# Fitting a minibinder to a mixed nonpolar and charged site on RsbW/RsbU

A binder that covers greasy side chains must also find a way to live with the charges beside them. This site, on the serine/threonine-protein kinase RsbW/sigma-B regulation protein RsbU from Rhizobiales bacterium GAS191, poses just that problem. Its helices display phenylalanine, valine, leucine and methionine among acidic and basic residues, next to a loop rich in proline and arginine.

The target sequence, possibly a single domain of the protein: MRSIKLTIRNDPADLSVLRETLDRFGAEQGIPGKALFALQVVLDEIVSNVIKYAWPEGGAHEVLVRLAADDTAVRIEVVDDGRPYDPREAPAPAQAAPGSRPRPGGVGIHMVKQLVDGFEYERVDEYNCVRLTKRCIVGARSQTEGPNDKRRA

The starting design, a 90-residue helical minibinder: MSEELRALFSGKNNEASVKFGVKILEEMVKEGVLKSEEEYEEIEEELEEEAKKGLNLRQLFKIMAAYLKDPEKVIRLLKIFERMIDELEQ

This is the structural model for those sequences.
């Protein structure tokens, strides 16, 4: 089992760093592709909502993201020091204006509930803590042939 | 993870992204999630345009989901993505 932690700015440009980090973590841990896809969608939604809502006055701030995996689950924690905000209470996203080409937007928090197995929120001291759990078999060796590709400690 | 699936996550292979997107579009039609030929063509054109900039699985899903107004259809699209990803890992 391994875990990593990264800090990104409250800047949409840093979402690409988060995506690349999750891709690398998924490859290293052997996270199944469909679980990794779901986590990419969910993490983008959760962190973009933090950037949008946590600091209504703006300014430069940081978001802490922890990624962890054991044999049976991937767990993500998203931490910010913004205003109290439980993302599970967010409304569904609005559609694009009539007559315009549809634009990619957020998938909405209710879609997050469809994609993960655990979705918890807690306010601890001055921090919002969102915890996500995706159950899957981690470390499966579906890309590798031979049964003896084992590493010893 | 297969090389094909890894390329889709990274979005660095334009041809792979468009090819996978077309397969998803075909499944949407088969399942009745997408019925309009005009929308099919609009999505296909947008995929080709966006792939020139790099188009990963997350972006591909969000583009297609934007054309669906019914949340139930978005859930069905998610399930199509999951099945197609599973097929690439087999």
């Amino acid at each position: 089992m391994r875990s990593i932690k990264l800090t990104i700015r409250n800047d949409p440009a840093d979402l690409s760093v988060l995506r690349e980090t999750l891709d690398r973590f998924g490859a290293e841990q052997g996270i199944p592709g469909k679980a990794l896809f779901a986590l990419q969608v969910v993490l983008d939604e959760i962190v973009s909502n933090v950037i949008k809502y946590a600091w209504p006055e703006g300014g430069a701030h940081e978001v802490l993201v922890r990624l962890a995996a054991d044999d049976t689950a991937v767990r993500i924690e998203v931490v910010d020091d913004g205003r109290p905000y439980d993302p599970r209470e967010a409304p569904a996203p609005a559609q694009a204006a009539p007559g315009s080409r549809p634009r990619p937007g957020g998938v909405g928090i209710h879609m997050v509930k469809q994609l993960v197995d655990g979705f918890e929120y807690e306010r601890v001291d001055e921090y919002n803590c969102v915890r996500l759990t995706k159950r899957c078999i981690v470390g499966a060796r579906s890309q590798t042939e031979g049964p003896n590709d084992k590493r010893r400690a | 993870m297969s090389e094909e699936l890894r390329a889709l996550f990274s979005g660095k292979n334009n041809e792979a992204s468009v090819k996978f997107g077309v397969k998803i579009l075909e499944e949407m039609v088969k399942e009745g999630v997408l019925k309009s030929e005009e929308e099919y063509e609009e999505i296909e054109e947008e995929l080709e345009e966006e792939a020139k900039k790099g188009l990963n699985l997350r972006q591909l899903f969000k583009i297609m989901a934007a054309y669906l107004k019914d949340p139930e259809k978005v859930i069905r699209l998610l399930k199509i993505f999951e099945r197609m990803i599973d097929e690439l890992e087999q």

Nothing here is measured in a lab: every structure is modelled, and every effect is judged from a computed assessment of the interface. Each variant is made from the running best, initially the starting design, and compared with it.

## The target's F37 patch and neighbouring loop

Y67F, in the binder's fourth helix, is predicted to be neutral. Phenylalanine rests against the target's P102 as tyrosine does, and binder L78 picks up a contact with target Q114. The ring appears sufficient for this contact without its hydroxyl. The starting design remains the running best.

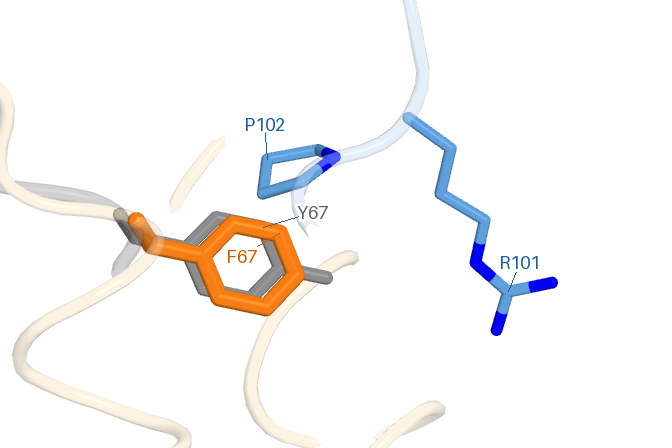
Y67F near target R101 and P102, with the old side chain in gray, the new one in orange and the target's residues in blue. Throughout, dashed lines are the polar contacts of just the one model drawn; the text goes by what most predictions agree on, which may be fewer bonds.

The combination of F61V, E82R and I85V is expected to reduce affinity sharply. In the starting design, binder F61 covers target F37, V41 and V107, E82 lies against target K34, and I85 meets target G33, K34 and F37. The variant has no reliable pose to inspect. Shrinking two nonpolar side chains and placing an arginine beside a lysine could each hurt, but their effects cannot be separated. All three are discarded.

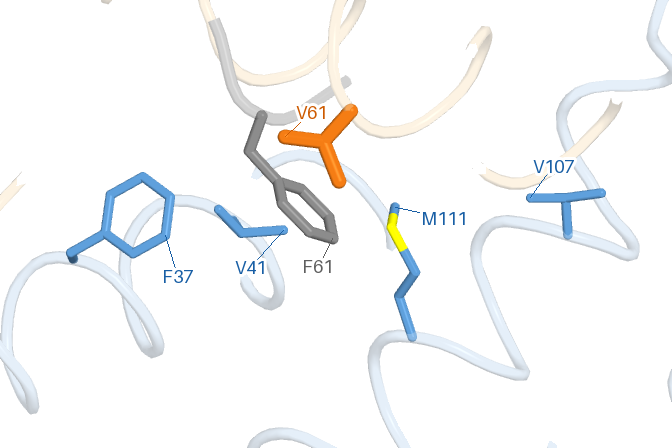
F61V with target F37, V41, V107 and M111.

A66R is predicted to be harmless. The binder's alanine touches target P102, whereas the arginine finds no lasting partner and the pose shifts. Binder L57 gains target F37, F61 trades target V107 for M111, and I75 and I85 lose hold of target M111 and K34, respectively. These exchanges may roughly cancel, and the mutation is not kept.

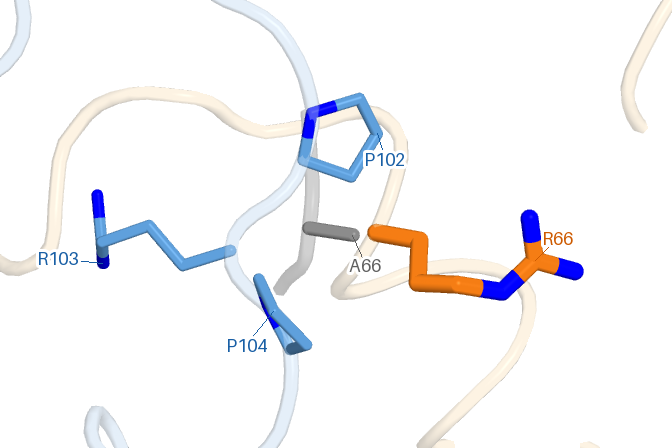
A66R beside target P102, R103 and P104.

Together, A16L, E46Y and P71F are predicted to be beneficial. In the binder's third helix, Y46 keeps the glutamate's contact with target R101 and also reaches P104. In the fifth helix, F71 lies against target H110, M111 and Q114, where proline only grazes the first two. Position 16, in the second helix, has no consistent target contact as either residue. Binder F9 also gains target Q40, and L57 gains F37. Broader coverage by the two rings is a plausible explanation, though no single mutation can be credited. This variant becomes the running best.

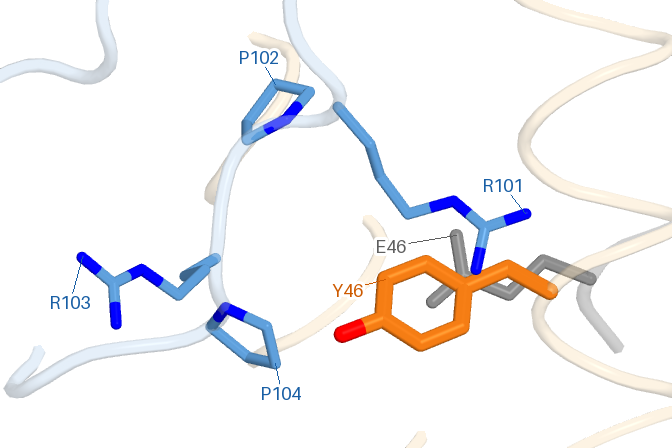
E46Y with the target loop residues R101, P102, R103 and P104.

A variant carrying E45Y, Y67H and F81E is expected to be a much weaker binder. Binder position 45 loses its faint contact with target R101, and H67 lets go of P102. Binder Y46 and E49 also part from target R101, and F9 from Q40. E81 still lies against target F37, now joined by E82. A carboxylate is a poor substitute for a ring against a nonpolar face, which may contribute to the loss. None of the three is retained.

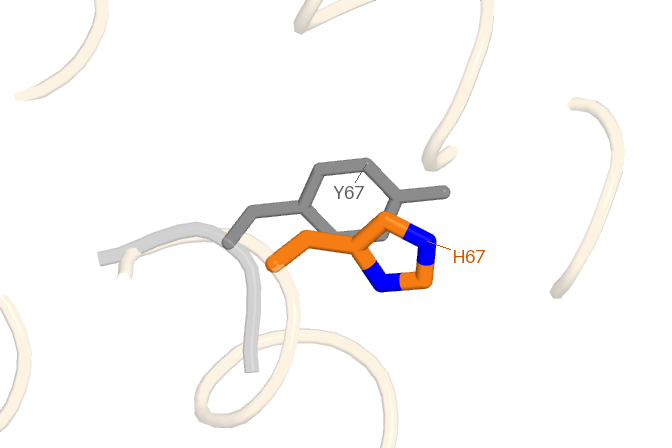
Y67H, with the old binder laid onto the new pose and no target residue near enough to draw.

## Around the target's G33 and R19

L5F, in the binder's first helix, is predicted to be severely damaging. Leucine only brushes target G33, while phenylalanine settles against it; binder F9 meanwhile loses G33 and gains D23. The larger ring may displace F9, although these modest changes do not explain so large an effect. L5 stays.

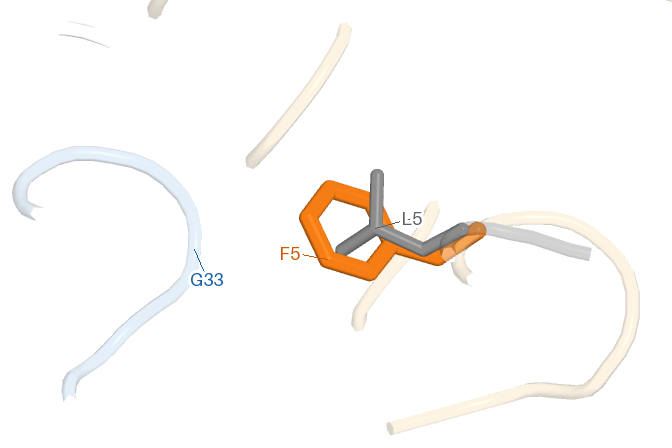
L5F next to target G33.

R58L, in the fourth helix, is expected to enhance affinity. The binder's arginine contacts target Q40 and V41 and forms a salt bridge with D44, but it also sits close to the like charge of target R19. Leucine gives up the salt bridge and the Q40 contact, and nestles against R19, V41 and D44. Target R19 also gains a hydrogen bond to the backbone of binder F9 and a contact with binder N56. Relief of repulsion probably lets R19 join the interface, outweighing the lost ion pair. R58L enters the running best.

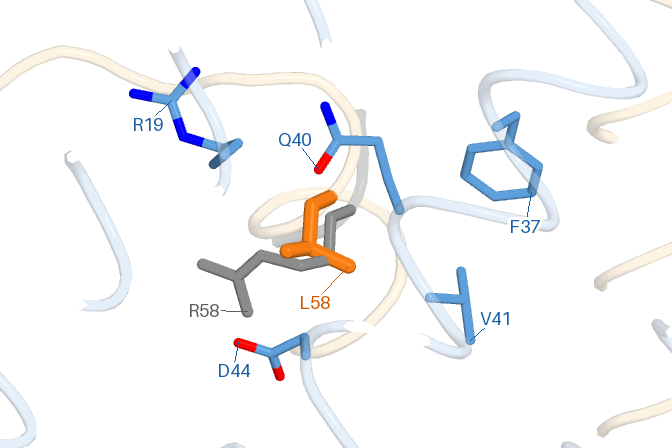
R58L among target R19, F37, Q40, V41 and D44.

Combining L57D, F61R and F81I is predicted to be highly deleterious. All three original binder residues touch target F37, and F61 also covers V41 and V107. No dependable pose emerges for the variant. Two new charges on this nonpolar patch would be costly to strip of water, a likely cause that remains entangled with the change at 81. The running best is unchanged.

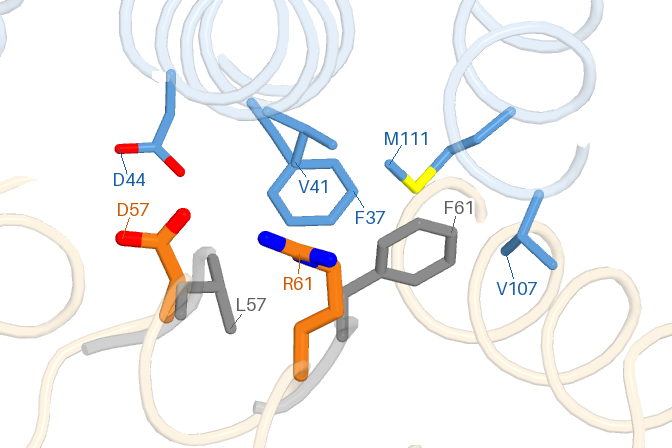
F61R and L57D with target F37, V41, D44, V107 and M111.

E89N, near the binder's C terminus, is predicted to be tolerated. Glutamate forms a hydrogen bond to the backbone of target G33, which the shorter asparagine scarcely reaches. That bond seems to add little, perhaps because water can replace it at the rim. The mutation is not carried forward.

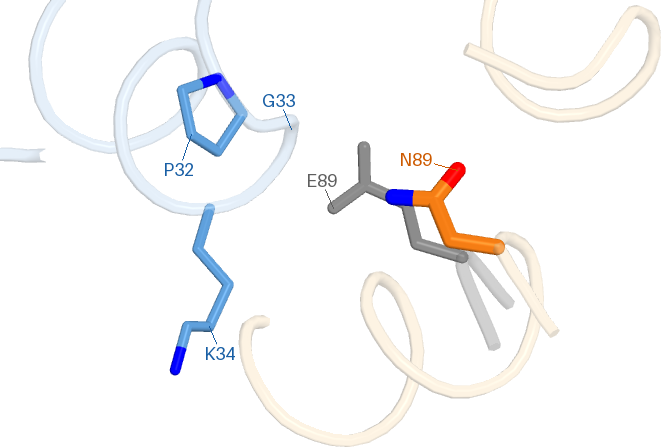
E89N near target P32, G33 and K34.

The set F9Y, A66R and F81H is predicted to be very harmful. Binder Y9 keeps contacts with target R19, D23, L36 and F37 and forms hydrogen bonds to the backbone of G33 and F37, but no longer lies against G33 or Q40. H81 stays on target F37, while R66 hardly touches P102. Binder Y46 and E49 lose their loop contacts. Since A66R alone is predicted to be harmless in the starting design, suspicion falls on the added polarity at 9 and 81, without singling out either. The set is dropped.

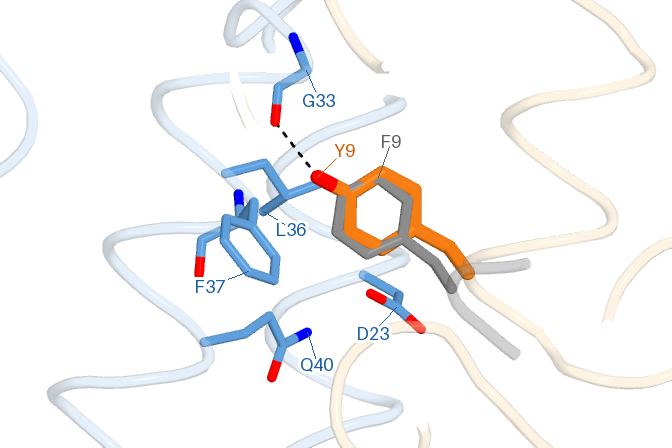
F9Y with target D23, G33, L36, F37 and Q40.

## The target's R101 loop and M111 helix

Y46E, F61H and I75L are jointly predicted to be neutral. Binder E46 leaves target R101 and P104, and E49, I63 and A66 also lose their loop contacts. H61 retains target F37 and V41 but not V107. L75 meets target M111 and Q114 as isoleucine does, and binder L78 gains M111. This suggests that the loop contacts are dispensable and that another flat ring can serve at 61, though the mutations may compensate for one another. The running best stands.

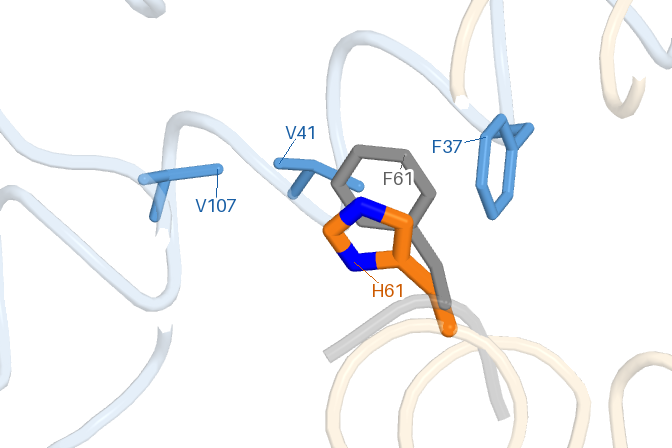
F61H against target F37, V41 and V107.

With E49Q, in the third helix, the expected affinity is essentially unchanged. The binder loses this residue's salt bridge to target R101, and glutamine makes no stable contact in its place. An ion pair with a loop arginine may be worth little when water competes for both partners. E49 is retained.

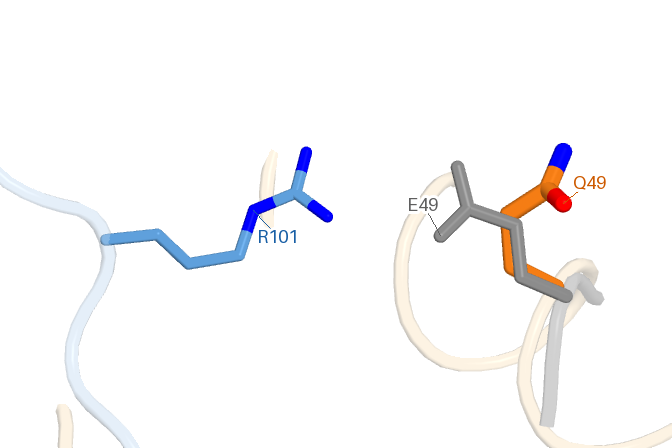
E49Q and target R101.

I75D is predicted to be tolerated. Isoleucine in the binder's fifth helix rests on target M111 and Q114, whereas aspartate only skims them, and binder F71 also loses Q114. This position may be exposed enough for a charge to stay hydrated. The mutation is set aside.

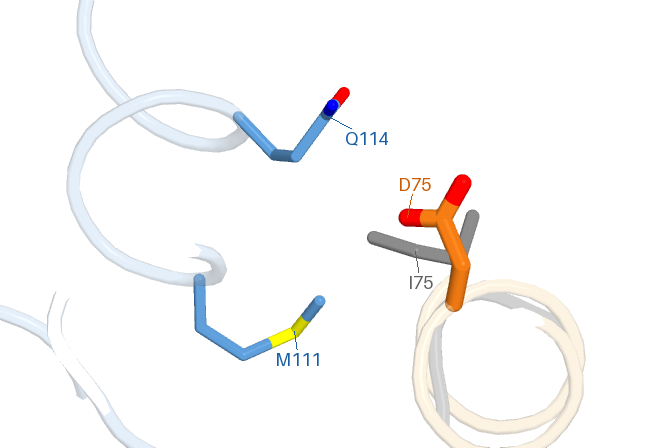
I75D beside target M111 and Q114.

The F71I variant is expected to bind about as well as the running best. The binder's phenylalanine spans target H110, M111 and Q114, while isoleucine holds only M111. The ring's extra reach appears unnecessary, though the running best keeps it.

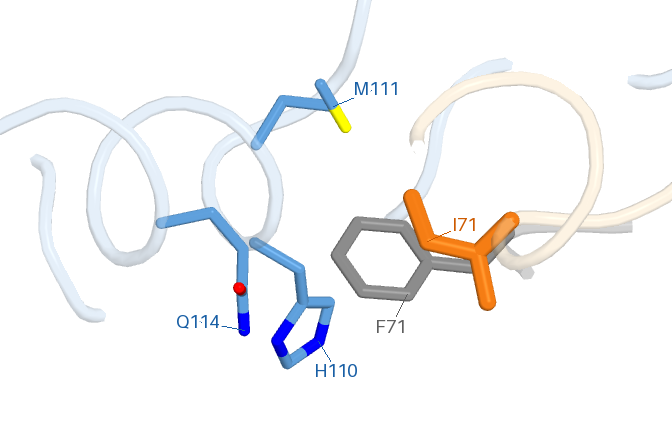
F71I with target H110, M111 and Q114.

F71M is predicted to be harmless. Methionine likewise keeps only target M111, suggesting that this binder position accepts nonpolar side chains of several shapes. F71 again stays.

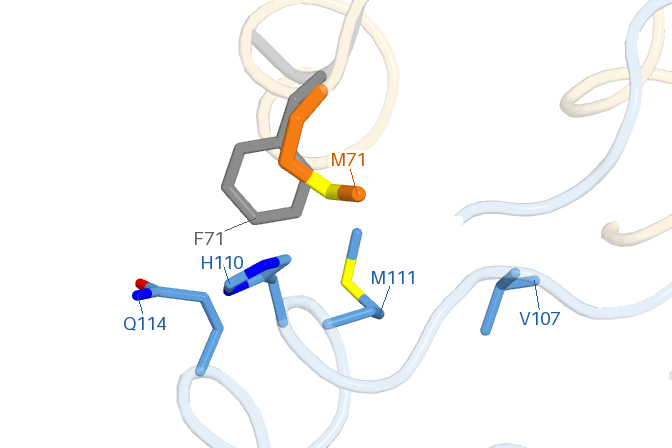
F71M with target V107, H110, M111 and Q114.

Made together, A66E, K69G and F71I are predicted to be neutral. Binder E66 loses target P102, and position 69, in a binder loop, swaps a glancing contact with target Q95 for one with R103. I71 now sits on target V107 and H110, so even its M111 contact seems replaceable. Binder Y46 and E49 again release the target loop, without a predicted penalty. These mutations are not adopted.

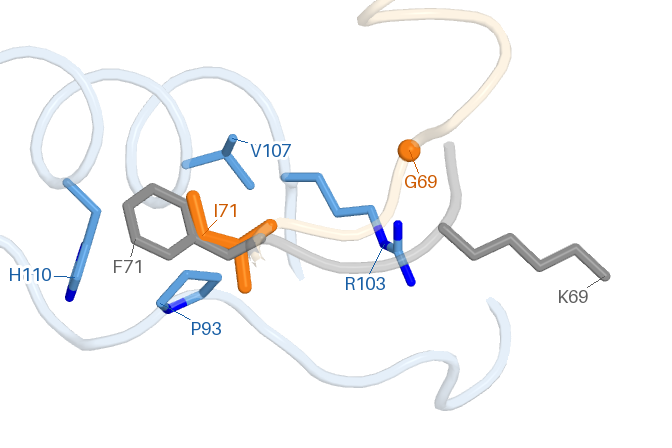
F71I and K69G, with the old binder laid onto the new pose, near target P93, R103, V107 and H110.

## The whole interface

The overall best design carries A16L, E46Y, R58L and P71F. It is expected to be a much stronger binder than the starting design, and its interface is modelled with confidence.

Its sequence: MSEELRALFSGKNNELSVKFGVKILEEMVKEGVLKSEEEYEEIEEYLEEEAKKGLNLLQLFKIMAAYLKDFEKVIRLLKIFERMIDELEQ

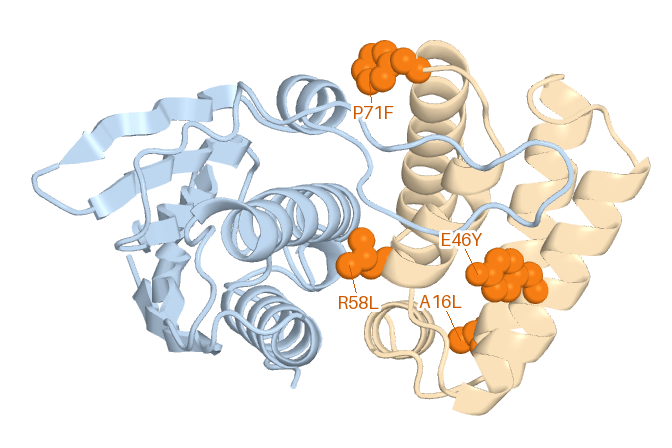
The whole final complex, with the target in pale blue, the binder in pale orange and the side chains that differ from the start as orange spheres.

The predictions favor nonpolar coverage of target F37 and its neighbours by binder F9, L57, F61, L78, F81 and I85. Position 61 appears to suit a ring, with histidine tolerated in one combination. Phenylalanine is the safest choice at 81, since every variant replacing it fares far worse, although always alongside other mutations. At 58, the predictions favor leucine over arginine beside target R19, while binder K62 still pairs with target D44 and D86 with target K34.

The edges look more permissive. Position 71 accepts phenylalanine, isoleucine or methionine against the target's M111 helix, and 75 even accepts aspartate. The polar contacts of E49 and E89, and much of the contact with the target's R101 loop, appear optional. The predictions argue against a bulky ring at binder position 5, a positive charge facing target R19 and, more tentatively, smaller or charged replacements around target F37.